# Mutating a minibinder against a thioredoxin-like protein

The target is a bacterial thioredoxin-like fold domain-containing protein.

Target sequence: MKNIKVLGTGCASCKTTMKMIEDVAEAKGVAIALEKIEELQAIMGYGVMSTPAVVVDGKLVHAGGIPSRSQIEAWI

Starting binder sequence: SSLLEEVKEKYKDLDEAEEGEEMSAEEAEEVVEEVMRRVRRRVRRRRVRRLLLRLFRLLRRYLRRNPRRIGRRFFFDLIRKIIRKGQ

The two are predicted to dock like this:
Amino acid sequence: MKNIKVLGTGCASCKTTMKMIEDVAEAKGVAIALEKIEELQAIMGYGVMSTPAVVVDGKLVHAGGIPSRSQIEAWI
Amino acid sequence: SSLLEEVKEKYKDLDEAEEGEEMSAEEAEEVVEEVMRRVRRRVRRRRVRRLLLRLFRLLRRYLRRNPRRIGRRFFFDLIRKIIRKGQ
Repeated sequence: MKNIKVLGTGCASCKTTMKMIEDVAEAKGVAIALEKIEELQAIMGYGVMSTPAVVVDGKLVHAGGIPSRSQIEAWI
Repeated sequence: SSLLEEVKEKYKDLDEAEEGEEMSAEEAEEVVEEVMRRVRRRVRRRRVRRLLLRLFRLLRRYLRRNPRRIGRRFFFDLIRKIIRKGQ
């Protein structure tokens, strides 16, 4: 099971990113733990300069803008 | 008006920034410095003033350690989040 965190300030792009990740996981039959991180210090702790950002199993894999489906498929 | 309203008015372009717009770390630091000056001048409650300045110093350190361009919308969201902790 992969642990996925979406870093964001609650914007529409962050919600879209969450939904896309859920859809890919469902389509591939992969179990994921998906969490939204909105706390200021937690977001800064990852060193991101824009959101949405995606962390997979503790590693930052994406920052800035909605990731593509093919990117998400590569992470899950 | 409140500190948040003053900052939003002064930096209306940042408050209204679109996703994808960026700014330099140096520009962001200048904004943090100006907001810190306003905190010192406008926030009368000592405990609140100290909290906000501590958080803005953390943000300033973050910008210095990460001298990449920062999303304008993301940056101003951080400013708003900090100010709201003093409300």

All structures and changes in binding described here are computational predictions, not experimental observations.

## Helix 4 and the following loop

The first mutant changes leucine 59 to methionine in the binder's helix 4, and predicted affinity falls steeply. Leu59 only grazes the target's Met44, yet with methionine the binder cannot be placed reliably on the target. So light a contact does not explain so large a loss. The starting sequence remains the working design.

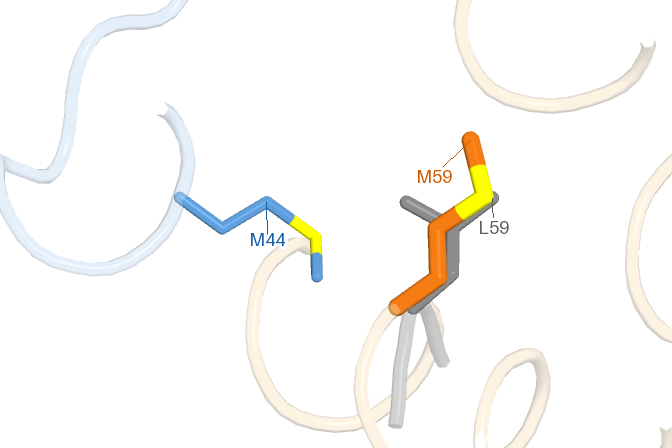
Leucine 59 to methionine beside target Met44, with the old side chain gray, the new one orange and the target residue blue. Dashes in these pictures mark polar contacts in a single prediction; the text counts only contacts that most of the models share.

Mutating glycine 71 to serine, in the loop after helix 4, improves the modelled interface. Serine keeps glycine's backbone-to-backbone hydrogen bond with target Met49, and its small side chain rests against target Ser50, a plausible source of the gain. Elsewhere, binder Glu19 acquires a hydrogen bond to the backbone of target Gly65. Ser71 enters the working design.

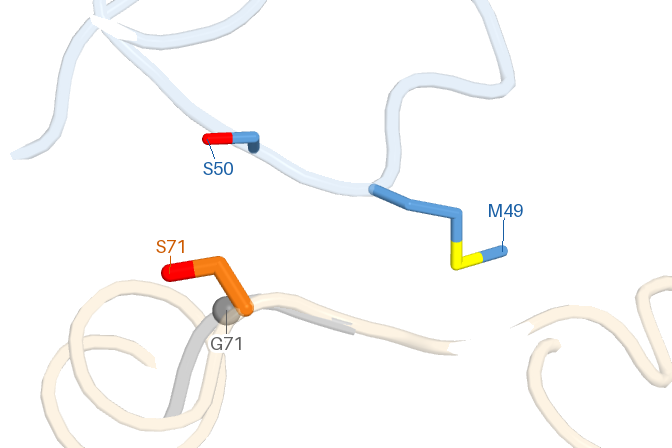
Glycine 71 to serine, with target Met49 and Ser50.

Back in helix 4, changing leucine 59 to isoleucine lowers predicted affinity. The marginal contact with target Met44 gives way to no stable contact at all. Since isoleucine and methionine are both hydrophobic and close to leucine in size, the position probably depends on leucine's particular shape. Leu59 stays.

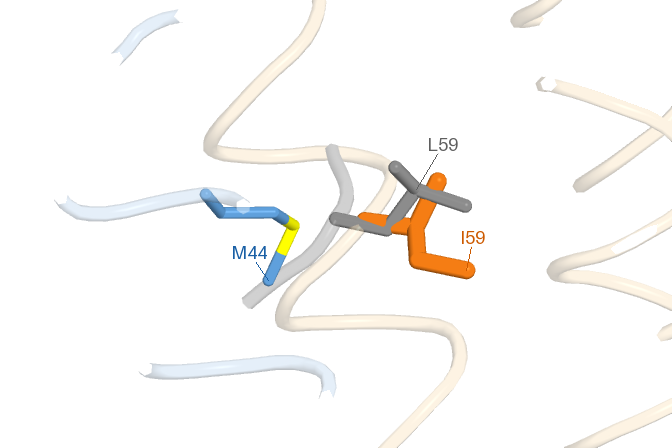
Leucine 59 to isoleucine, near target Met44.

## Helices 4 and 5 facing target Thr9 and Leu40

The next mutant combines leucine 59 to methionine with aspartate 77 to glycine in helix 5, and the modelled interface deteriorates badly. Asp77 lies against target Thr9 and hydrogen-bonds to it, whereas the mutant has no dependable binding arrangement. Glycine removes that side chain and may loosen the helix, but Met59 is already damaging alone, so glycine's share is unknown. Neither is kept.

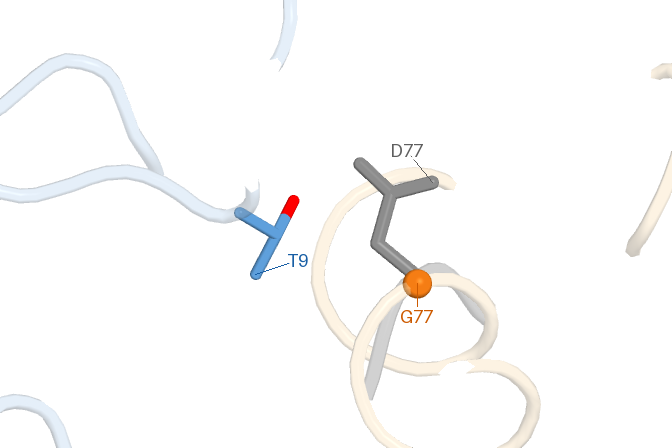
Aspartate 77 to glycine, with target Thr9.

When leucine 55 to glycine in helix 4 accompanies lysine 81 to phenylalanine in helix 5, predicted affinity falls. Gly55 loses leucine's faint contacts with target Leu40 and Gln41. Phe81 meets Leu40 but gives up lysine's hydrogen bond to the backbone of target Glu38. Packing also lapses between binder Leu58 and target Gln41, and between binder Phe74 and Asp77 and target Thr9. Either mutation could be responsible, and both are discarded.

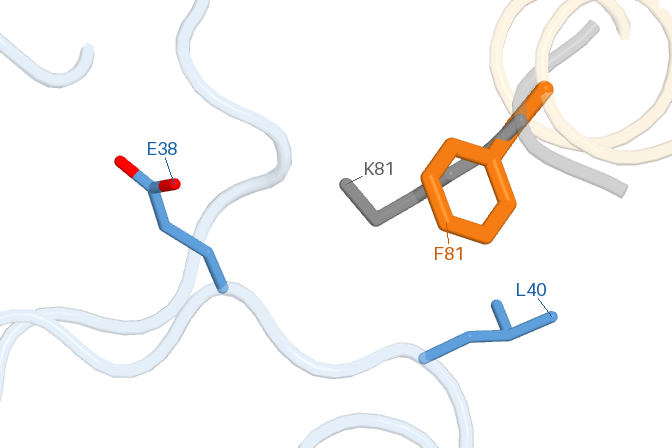
Lysine 81 to phenylalanine, with target Glu38 and Leu40.

With lysine 81 to methionine alone, predicted affinity rises. The hydrogen bond to target Glu38 again disappears, while Met81 settles against target Thr9 and Leu40. A flexible, uncharged side chain seems to suit the nonpolar surfaces of these residues well enough to outweigh the lost bond. Met81 joins Ser71 in the working design.

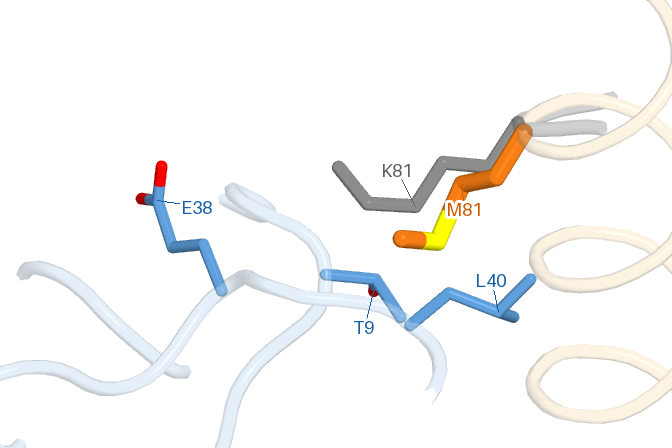
Lysine 81 to methionine, among target Thr9, Glu38 and Leu40.

## The loop around target Met49

Two loop mutations, asparagine 66 to aspartate and arginine 68 to lysine, together cause a large fall in predicted affinity. Both original residues lie against target Met49, and Arg68 also hydrogen-bonds to the backbone of target Gly47. Neither replacement holds a lasting contact. Although the changes look conservative, aspartate adds a charge and lysine lacks arginine's broad guanidinium group. Their effects cannot be separated, and the pair is dropped.

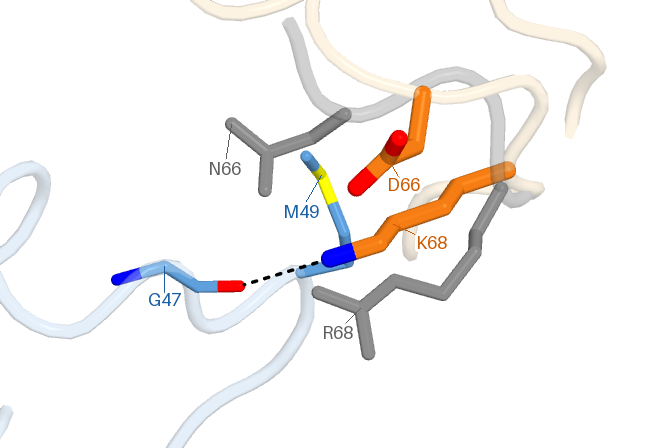
Asparagine 66 to aspartate and arginine 68 to lysine, with target Gly47 and Met49.

Changing only asparagine 66 to valine makes the modelled interface deteriorate sharply. Valine still touches target Met49, but binder Tyr62 no longer does, and binder Arg68 loses its bond to target Gly47. Asn66, which is retained, probably helps to position its neighbors, perhaps through a loop conformation that a β-branched residue adopts poorly.

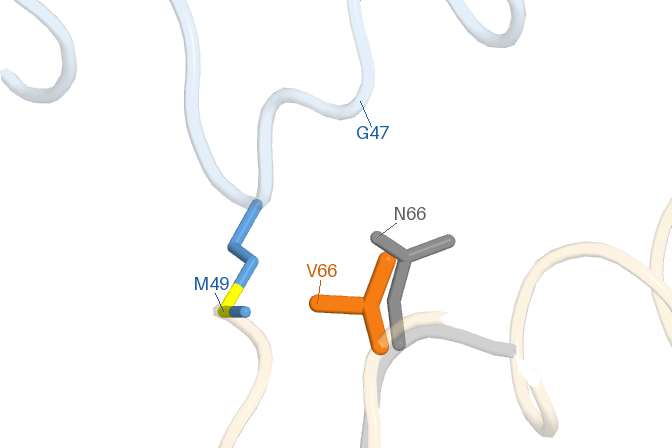
Asparagine 66 to valine, beside target Gly47 and Met49.

## The middle of helix 5

Pairing aspartate 77 to serine with leucine 78 to phenylalanine greatly reduces predicted affinity. In the working design, Asp77 bonds to target Thr9 and Leu78 nestles against target Leu40; the mutant yields no trustworthy complex. Serine may be too short, or phenylalanine too bulky, but this mutant cannot distinguish the two possibilities and is set aside.

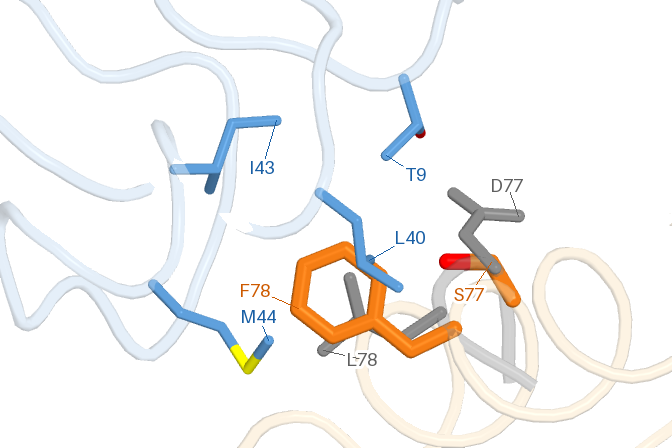
Aspartate 77 to serine and leucine 78 to phenylalanine, with target Thr9, Leu40, Ile43 and Met44.

Another mutant carries phenylalanine 74 to histidine and aspartate 77 to leucine, and its modelled interface is far poorer. Phe74 spans a broad target patch formed by Thr9, Ile43, Val48, Met49, Ser50 and Thr51. Histidine offers this patch a smaller, more polar ring, while leucine cannot reproduce aspartate's hydrogen bond to Thr9. Either could explain why the binder's placement becomes uncertain. Both original residues stay.

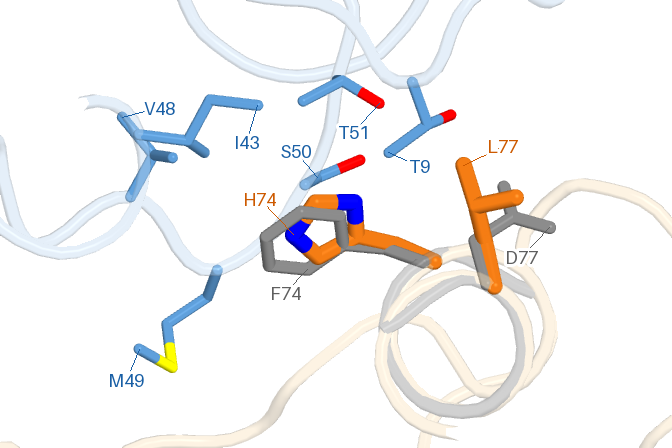
Phenylalanine 74 to histidine and aspartate 77 to leucine, overlaid on the working design's pose, with target Thr9, Ile43 and Val48 through Thr51.

## Helix 4 and the loop, from target Leu40 to Met49

Mutating leucine 58 to phenylalanine in helix 4 brings predicted affinity down. The ring touches target Gln41 and Met44 just as leucine does, and binder Leu59 even gains packing against Met44. The contacts leave the decline unexplained, and the mutation is not adopted.

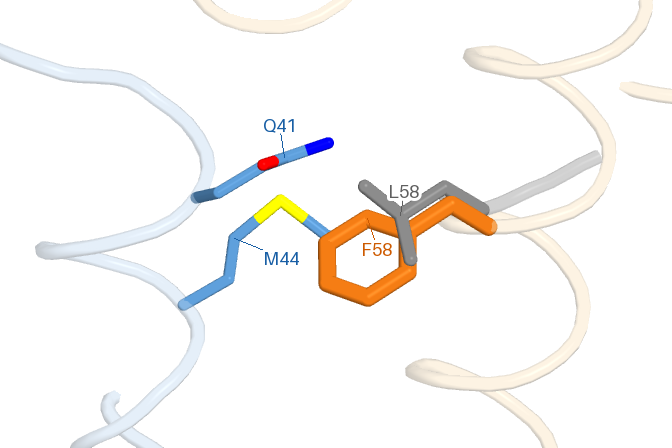
Leucine 58 to phenylalanine, with target Gln41 and Met44.

In the loop, isoleucine 70 to phenylalanine makes the modelled interface deteriorate severely. Ile70 is among the side chains gathered around target Met49, and with phenylalanine no well-defined binding mode emerges. The larger, rigid ring may not fit this cluster, hydrophobic though it is. The working design keeps Ile70.

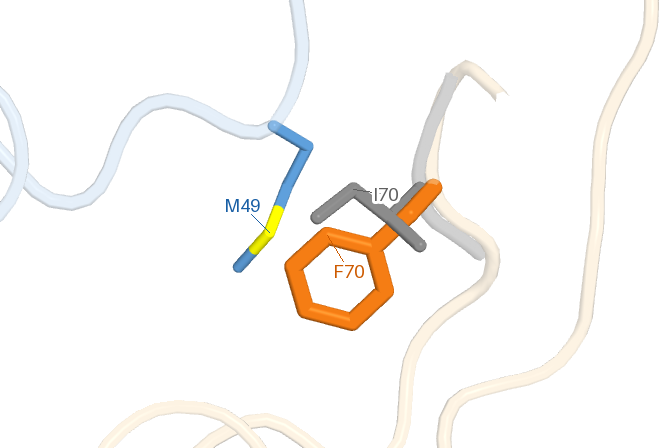
Isoleucine 70 to phenylalanine, next to target Met49.

With leucine 55 to alanine in helix 4, predicted affinity falls. Alanine still brushes target Leu40 but no longer reaches Gln41, and a new hydrogen bond from binder Tyr62 to the backbone of target Gly47 does not compensate. Leucine's bulk seems useful despite its light contacts, a reading consistent with the earlier mutant containing Gly55. Leu55 remains.

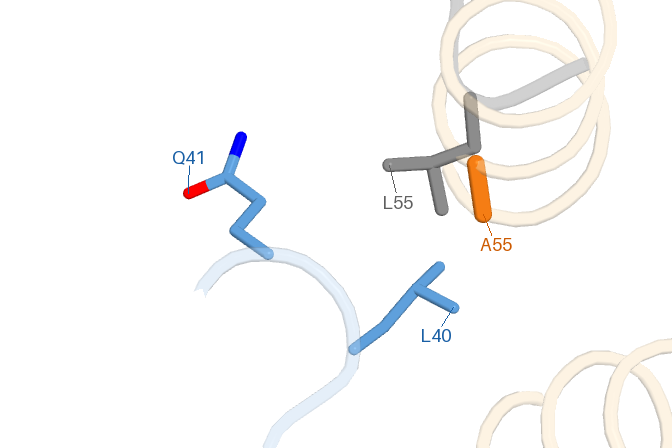
Leucine 55 to alanine, with target Leu40 and Gln41.

Further along helix 4, tyrosine 62 to methionine sends predicted affinity far lower. Tyrosine covers target Met44, Gly47 and Met49 and hydrogen-bonds to the backbone of target Val48, whereas the mutant finds no convincing position on the target and is rejected. Methionine removes both the ring and the hydroxyl, so this result alone cannot say which matters.

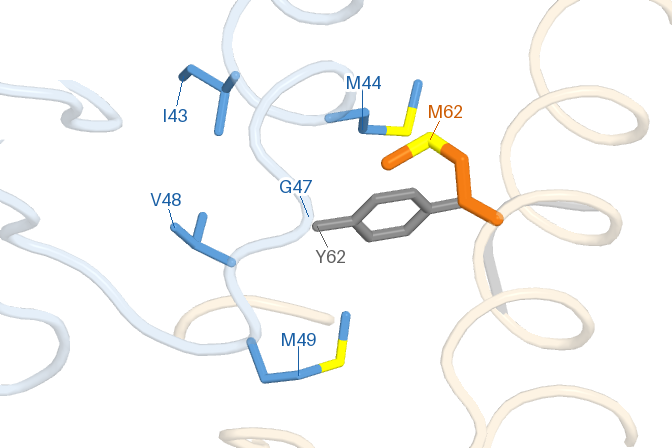
Tyrosine 62 to methionine, overlaid on the working design's pose, with target Ile43, Met44, Gly47, Val48 and Met49.

The following mutant combines leucine 58 to glutamate with tyrosine 62 to phenylalanine, and the modelled interface improves. Glu58 trades leucine's packing against target Gln41 and Met44 for a hydrogen bond to Gln41, while binder Leu59 now rests on Met44. Phe62 loses the bond to target Val48 but still covers Met44, Gly47 and Met49. Comparison with Met62 suggests that the ring matters more than the hydroxyl. Neither mutation can be credited alone, and both enter the working design.

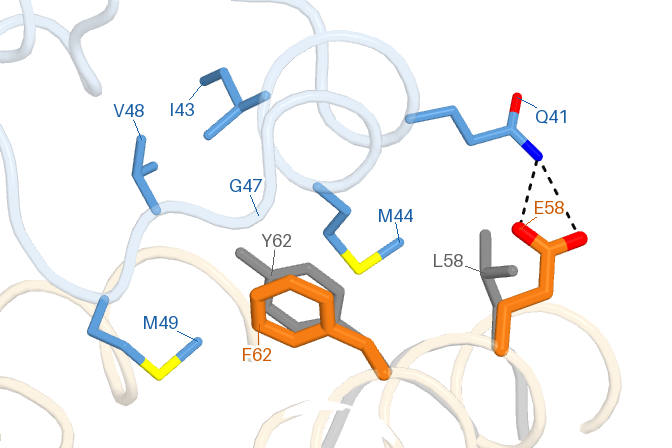
Leucine 58 to glutamate and tyrosine 62 to phenylalanine, with target Gln41, Ile43, Met44, Gly47, Val48 and Met49.

On this new background, asparagine 66 to valine produces a steep fall in predicted affinity. Valine again touches target Met49, but binder Phe62 and Arg68 both lose contact with it, and Arg68 loses its bond to the backbone of target Gly47. The recurrence supports the inference that Asn66 organizes this region, and asparagine is kept.

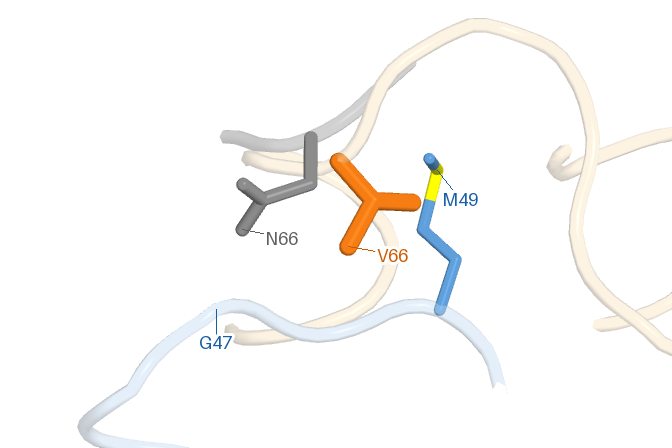
Asparagine 66 to valine, with target Gly47 and Met49.

## The whole interface

The best design carries leucine 58 to glutamate, tyrosine 62 to phenylalanine, glycine 71 to serine and lysine 81 to methionine. Its interface is modelled with confidence, and its predicted affinity is far above that of the starting binder.

Final binder sequence: SSLLEEVKEKYKDLDEAEEGEEMSAEEAEEVVEEVMRRVRRRVRRRRVRRLLLRLFRELRRFLRRNPRRISRRFFFDLIRMIIRKGQ

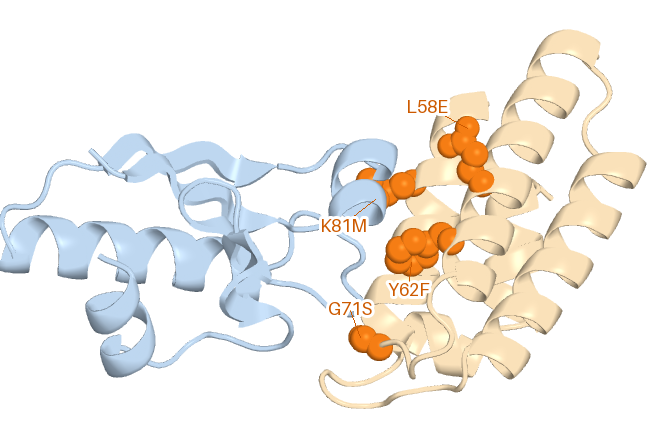
The final complex, with the target pale blue, the binder pale orange and side chains that differ from the start as orange spheres.

The predictions favor a binder that surrounds target Met49 with an aromatic ring at position 62 and a loop bearing Asn66, Arg68 and Ile70. Arg68 and Ser71 bond to the target's backbone, and serine also reaches target Ser50. In helix 5, the favored design places Phe74 across the central patch, hydrophobic Leu78, Met81 and Ile82 against target Leu40, and Asp77 beside target Thr9 as a hydrogen-bond partner, although only position 81 is tested alone there. In helix 4, the predictions favor leucines at 55 and 59 and, at least alongside Phe62, a glutamate at 58 that bonds to target Gln41.

They disfavor a bulky phenylalanine at binder position 58 or 70, a shortened side chain at 55, methionine or isoleucine at 59, loss of the ring at 62, and valine at 66, which keeps its own contact while its neighbors lose theirs.